User: The target is the histone-fold domain of negative cofactor 2 complex subunit beta from Schizosaccharomyces pombe: SLPKATVQKMVSDILPVDLTFTKEARDLLIECCVEFIHLVSSEANEICEKEAKKTIAAEHIIKAL

The starting design is an 89-residue minibinder: SRFEEAEKRFIELNIKEGNYQNIIILYILQAKILKSVVEIMPSSRDKEILKEAEELLKKAEELLKNTDKVSEKVIYKLKKLKNEILKML

Predicted starting complex, target first:
Amino acid sequence: SLPKATVQKMVSDILPVDLTFTKEARDLLIECCVEFIHLVSSEANEICEKEAKKTIAAEHIIKAL
Amino acid sequence: SRFEEAEKRFIELNIKEGNYQNIIILYILQAKILKSVVEIMPSSRDKEILKEAEELLKKAEELLKNTDKVSEKVIYKLKKLKNEILKML
């Protein structure tokens, strides 16, 4: 599974230091990122299956960020 | 999809509050994720995936025109990522 803390770090790396994110906005942004990673992992693995290639894991996507 | 529902909620929330920078950040993060997929698993769909990332960054640039309230850090990351994506196309 995808560690939420790693996604939180990715989001934090882009945030301006002097901007306060509301809890609601921050939580929803993290949810968007987690769900997007799942979506693109699933789509990438469909391509792998059709091209007879190795599948990838969501964790690999995050590590390459 | 779960992503589409979450994205819709996020965009609606931030438009309502006038926080266009947050939407720009979302588009940058999505483009970074797409770039990572292409780098990890090159495939016949690479150009299509990279074009999707470019379109997200174009949407971010359009939002940037609609507000002056975006930090220099976010603007820099947007421009840097756009250049990286264009080099891969």

Where does it sit?

Reply: Binder helix 1 lies along the target from Glu24 to Leu39, while helix 2 crosses a hydrophobic surface that includes target Ile14, Phe21, Leu29, Phe36 and Leu65. The following loop and helix 4 touch the edges. All structures and binding effects here are computed predictions, not measurements.

User: Binder Gln21, in helix 2, only grazes target Pro16 and Leu19. I'm tempted to drop Q21R. Would I miss a better binder?

Reply: Yes, keep it; predicted binding is slightly better. Arg21 rests against target Leu19 and hydrogen-bonds to the Thr20 backbone, probably thanks to its longer reach. This candidate becomes the parent sequence, the base for further mutations.

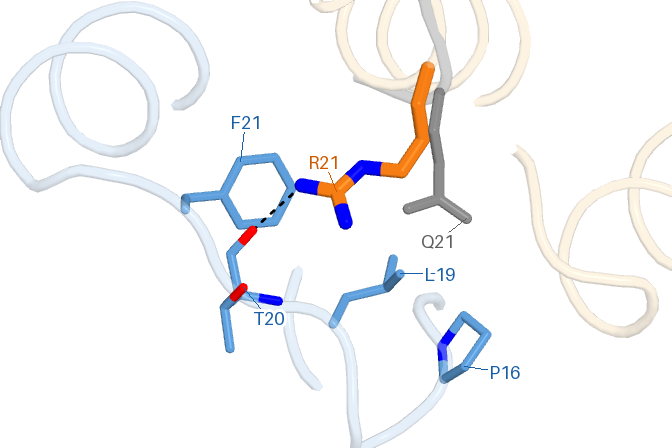
Q21R near target Pro16, Leu19, Thr20 and Phe21, with the old side chain gray, the new one orange and target residues blue. These views use one predicted model apiece and draw its polar contacts as dashes; the discussion ignores those that don't recur across predictions.

User: Binder Ala6 touches target Glu31 and Cys32, and binder Ile25 touches target Leu15 and Phe21. Good or bad for binding: A6V with I25V?

Reply: Neither, as modelled, so the parent sequence stays. Both valines keep those partners, suggesting that these positions tolerate modest size changes.

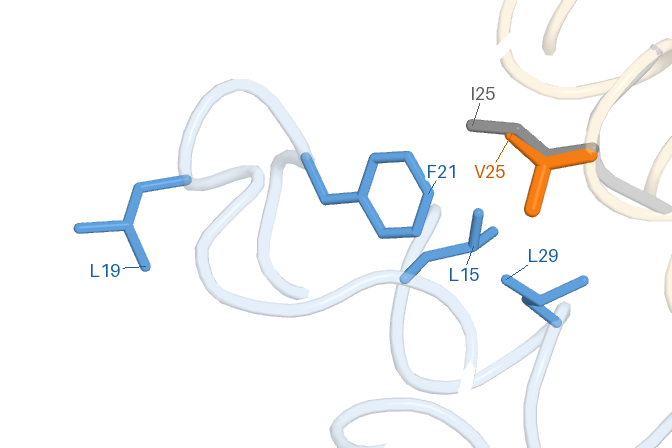
I25V with target Leu15, Leu19, Phe21 and Leu29.

User: Binder Lys32, in helix 2, lies against target Ile14. Might K32Y be expected to bind more poorly?

Reply: No; it should bind slightly better by the predictions, and it joins the parent sequence. Tyr32 keeps target Ile14 and adds Leu65, although binder Ile33 loses that leucine. The ring plausibly bridges these hydrophobic residues better than lysine does.

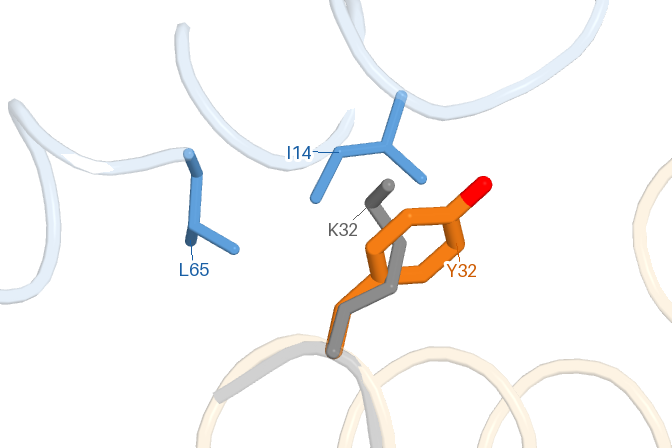
K32Y with target Ile14 and Leu65.

User: Binder Arg2, in helix 1, touches target Glu35. Would dropping R2K from the panel mean missing a better binder?

Reply: No, predicted binding is about the same, and Arg2 stays. Lysine preserves the positive charge and the contact, which likely explains it.

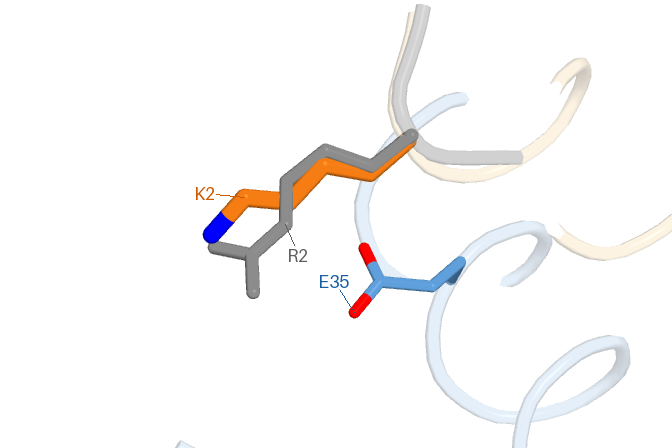
R2K beside target Glu35.

User: Binder Ile25 now meets target Leu15, Leu19 and Phe21, while binder Tyr32 spans target Ile14 and Leu65. Good or bad: I25V with Y32K?

Reply: Neither, in the prediction, and the parent sequence stands. Val25 retains only target Leu15, and Lys32 only target Ile14. The lost contacts seem to matter little, so tyrosine's advantage looks marginal.

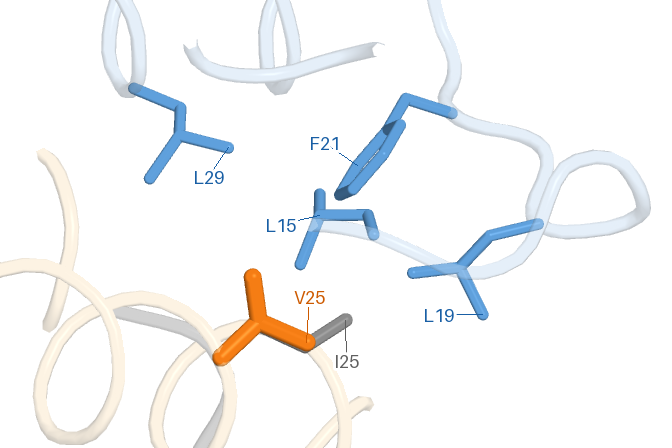
I25V among target Leu15, Leu19, Phe21 and Leu29.

User: Binder Leu34, in helix 2, leans on target Phe36. Might L34A bind more poorly?

Reply: Yes, poorer binding is expected, so Leu34 stays. Alanine hardly reaches the ring, and binder Tyr32, Ser36 and Val37 also lose contacts. Leucine's bulk probably helps seat the helix.

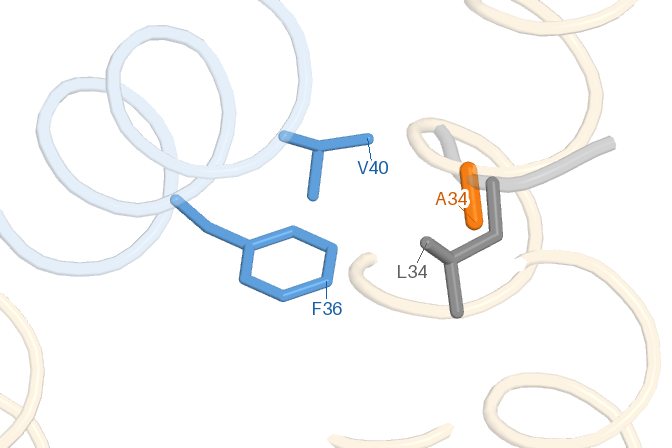
L34A with target Phe36 and Val40.

User: Binder Ser36, further along helix 2, touches target Leu65. I'm inclined to skip S36I. Would I overlook an improvement?

Reply: No, drop it; predicted binding declines. Ile36 keeps target Leu65 and adds Ala64, but binder Lys77 loses its packing against target Ile14 and Leu15. The branched side chain may shift the binder, though the contacts don't settle the cause.

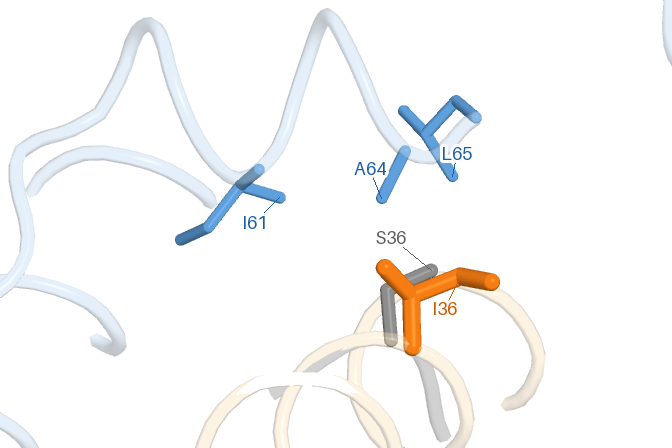
S36I with target Ile61, Ala64 and Leu65.

User: Binder Phe10, in helix 1, covers target Ala25, Leu28, Leu29 and Cys32. The binder's own Leu29, in helix 2, meets target Val11, Ile14, Leu15, Leu29 and Cys33. Good or bad: F10L with L29V?

Reply: Bad; predicted binding is far worse, and both mutations are discarded. The candidate can't be placed reliably, so its contacts are unknown. Shrinking two central side chains probably underfills the interface, but neither can be blamed individually.

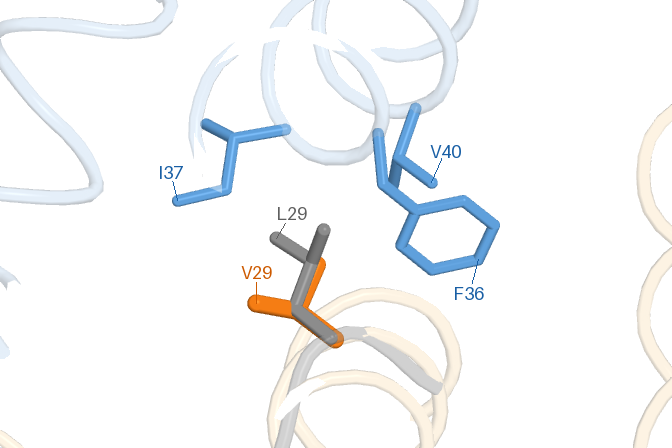
L29V, with the old binder overlaid on the new pose, near target Phe36, Ile37 and Val40.

User: Binder Ile25 still touches target Leu15, Leu19 and Phe21. Should I expect weaker binding from I25Y?

Reply: No; similar binding is predicted, and Ile25 stays. Tyrosine keeps those partners, while binder Arg21 loses target Leu19 and Thr20. There seems to be room for a ring, without net benefit.

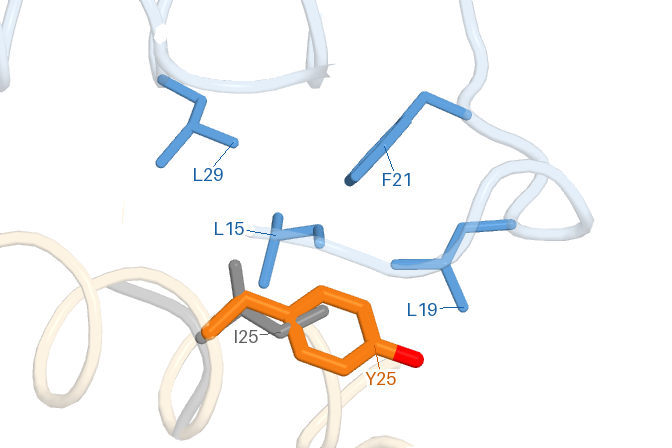
I25Y with target Leu15, Leu19, Phe21 and Leu29.

User: Binder Ile40, ending helix 2, touches target Ile56, His60 and Ile61. Binder Lys77, in helix 4, lies against target Ile14, Leu15 and Pro16 and hydrogen-bonds to the Ile14 backbone. Would dropping I40T with K77L cost me a better binder?

Reply: Yes; it's predicted to bind better, and both mutations enter the parent sequence. Thr40 touches target Ala64 instead, and Leu77 only brushes the lysine's former partners. These sparser contacts don't explain the gain, and neither mutation can take sole credit.

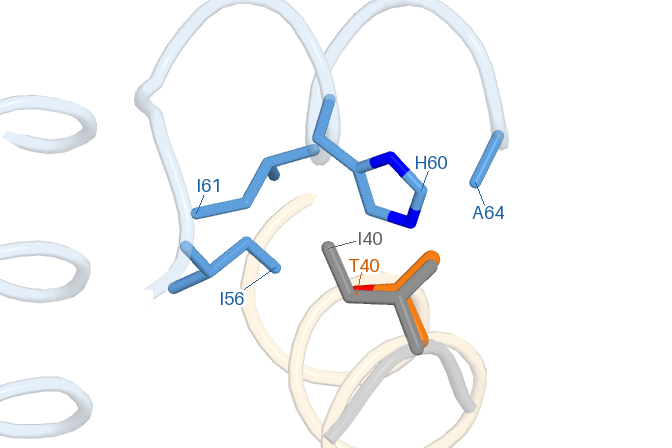
I40T with target Ile56, His60, Ile61 and Ala64.

User: Binder Phe10 now rests on target Leu28, Leu29 and Cys32. Good or bad for binding: F10R?

Reply: Bad, with a large predicted loss, so Phe10 stays. No trustworthy binding arrangement emerges. Burying a charge against this nonpolar patch is probably costly, as is losing the ring.

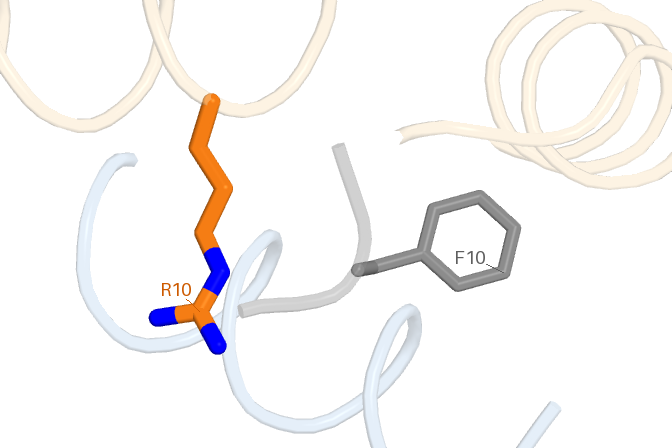
F10R, with the old binder overlaid on the new pose and no target residue near enough to draw.

User: Binder Leu13, in helix 1, contacts target Glu24 and Ala25. Might L13H bind less well?

Reply: No; comparable binding is expected, and Leu13 remains. Histidine keeps both partners and adds target Leu28, which binder Arg9 loses, so the changes may cancel.

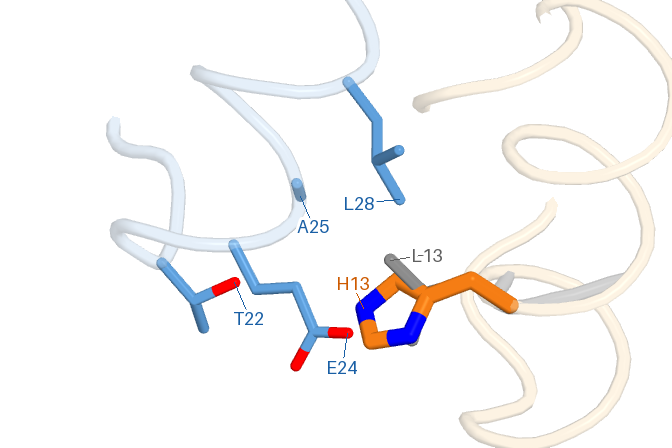
L13H with target Thr22, Glu24, Ala25 and Leu28.

User: In helix 2, binder Gln30 touches target Phe36, and binder Tyr32 touches target Ile14 and Leu65. If I omit Q30E with Y32K, do I miss a better binder?

Reply: No, computed binding is about level, so neither is adopted. Glu30 keeps its partner, Lys32 loses target Leu65, and binder Arg2 gains a salt bridge to target Glu35. Small gains and losses may balance.

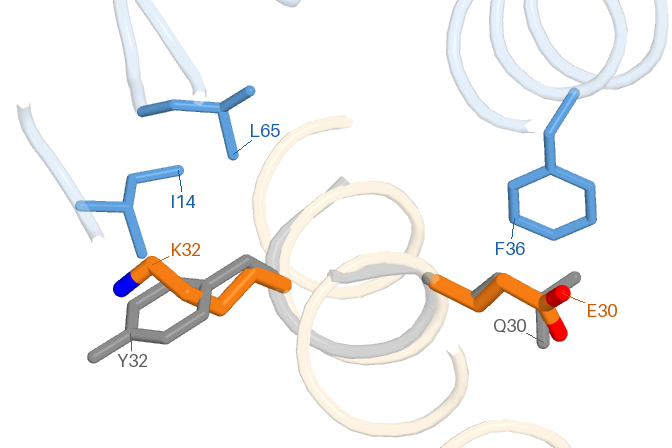
Y32K and Q30E with target Ile14, Phe36 and Leu65.

User: Binder Ala6, in helix 1, sits against target Glu31 and Cys32. Good or bad: A6T?

Reply: Neither, by prediction, so Ala6 stays. Threonine keeps both contacts, though binder Arg9 loses target Leu28 and its salt bridge to Glu31. Like valine, it appears to fit without reaching anything new.

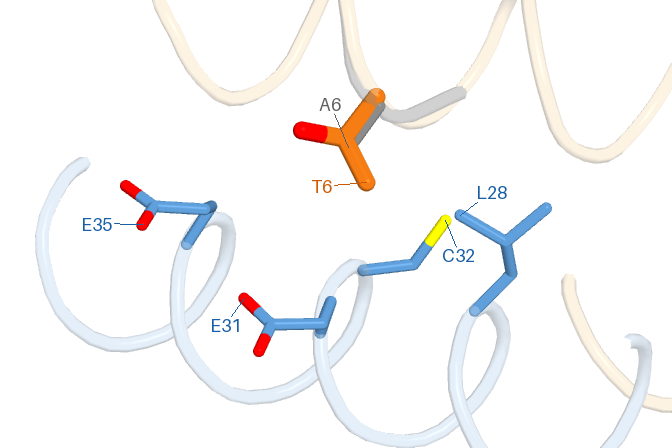
A6T with target Leu28, Glu31, Cys32 and Glu35.

User: Binder Arg9 touches target Leu28 and pairs with Glu31, while Ser43, in the binder's loop, skims target Ile47, Glu51 and Lys53. Might R9Y with S43K bind more poorly?

Reply: Yes, weaker binding is expected, and the parent sequence stands. Tyr9 keeps target Leu28 without the salt bridge, Lys43 meets target Ile47, and binder Phe3 and Leu13 lose contacts. Other candidates lose that bridge harmlessly, so a displaced helix 1 or the added charge near target Lys53 may matter more. The two mutations' effects can't be separated.

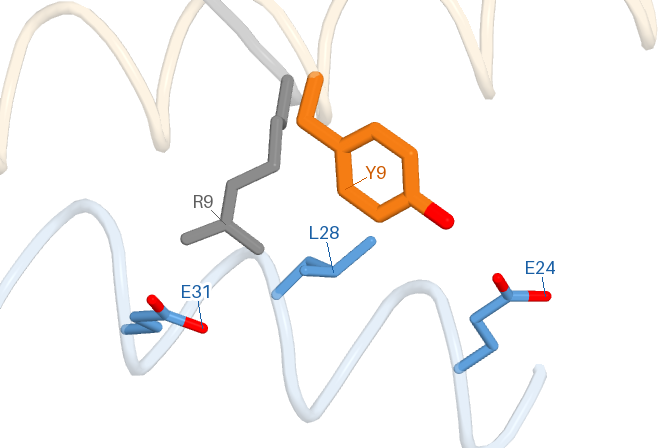
R9Y with target Glu24, Leu28 and Glu31.

User: Binder Arg21 holds target Leu19 and the Thr20 backbone, and binder Leu26, in helix 2, touches target Leu29 and Cys32. I'm tempted to drop R21M with L26W. Would I lose a better binder?

Reply: No, drop it; modelled binding declines. Met21 keeps target Leu19 but loses the hydrogen bond. Trp26 adds target Cys33 and Phe36, while binder Phe3 loses target Cys32. The missing bond, crowding by tryptophan, or both could be responsible.

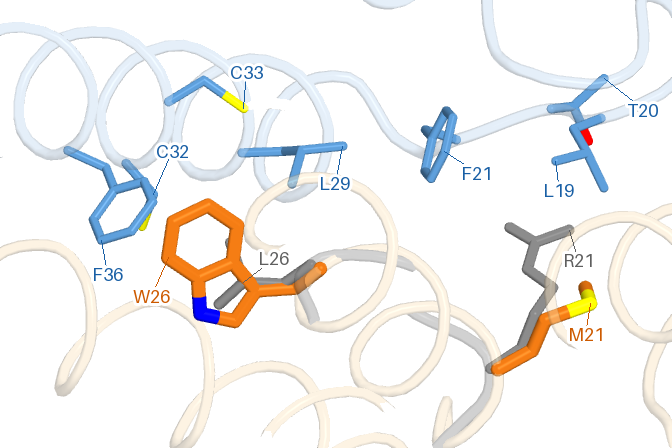
L26W and R21M with target Leu19, Thr20, Phe21, Leu29, Cys32, Cys33 and Phe36.

User: Binder Phe3, in helix 1, meets target Cys32, Glu35, Phe36 and Leu39, and binder Gln30 also touches that Phe36. Good or bad: F3Y with Q30M?

Reply: Neither; predicted binding hardly changes, and the parent sequence stays. Tyr3 loses target Leu39 while Met30 adds target Cys33, possibly an even trade.

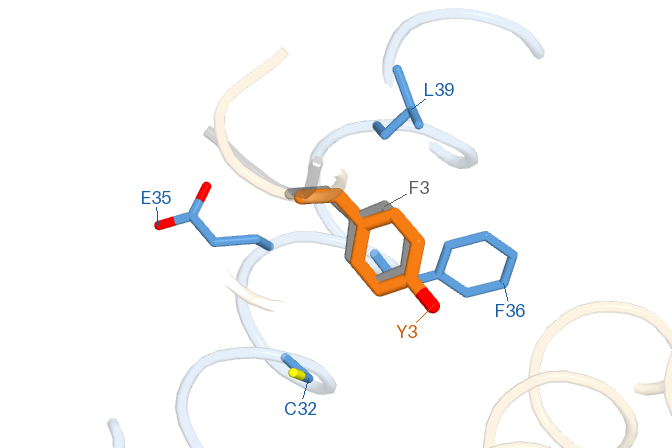
F3Y with target Cys32, Glu35, Phe36 and Leu39.

User: Which candidate is best overall?

Reply: The one carrying Q21R, K32Y, I40T and K77L. It's predicted to bind far better than the starting design, with a confidently modelled interface.

Its sequence is: SRFEEAEKRFIELNIKEGNYRNIIILYILQAYILKSVVETMPSSRDKEILKEAEELLKKAEELLKNTDKVSEKVIYLLKKLKNEILKML

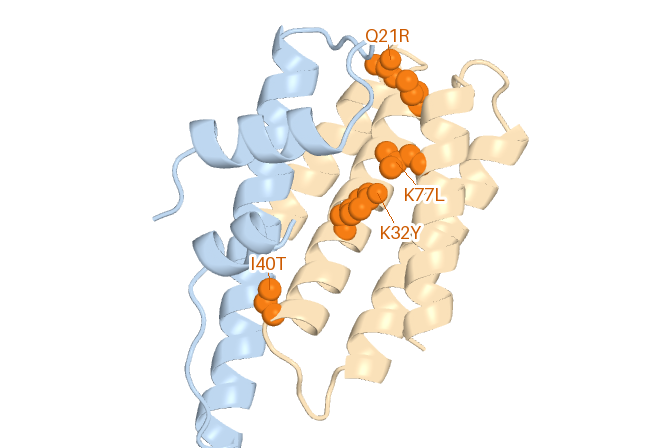
The final complex, with the target pale blue, the binder pale orange and side chains that differ from the start as orange spheres.

User: What does this target want from a binder?

Reply: The predictions favor a well-filled hydrophobic center: an aromatic ring at binder position 10 against target Leu28, Leu29 and Cys32, and leucine's bulk at binder position 34 against target Phe36. Binder Leu26 and Leu29 also look worth keeping, though that evidence comes from paired mutations.

Around that center, they slightly favor binder Arg21, which reaches the target backbone, and marginally Tyr32, which spans target Ile14 and Leu65. Binder Thr40 and Leu77 are favored as a pair. Binder positions 2, 3, 6, 13, 25 and 30 tolerate the substitutions tried, without gain.

The predictions argue against arginine at binder position 10, shrinking 10 and 29 together, alanine at 34, and isoleucine in place of the small Ser36. They also disfavor R9Y with S43K and R21M with L26W. A bigger side chain that touches more of this target doesn't reliably improve predicted binding.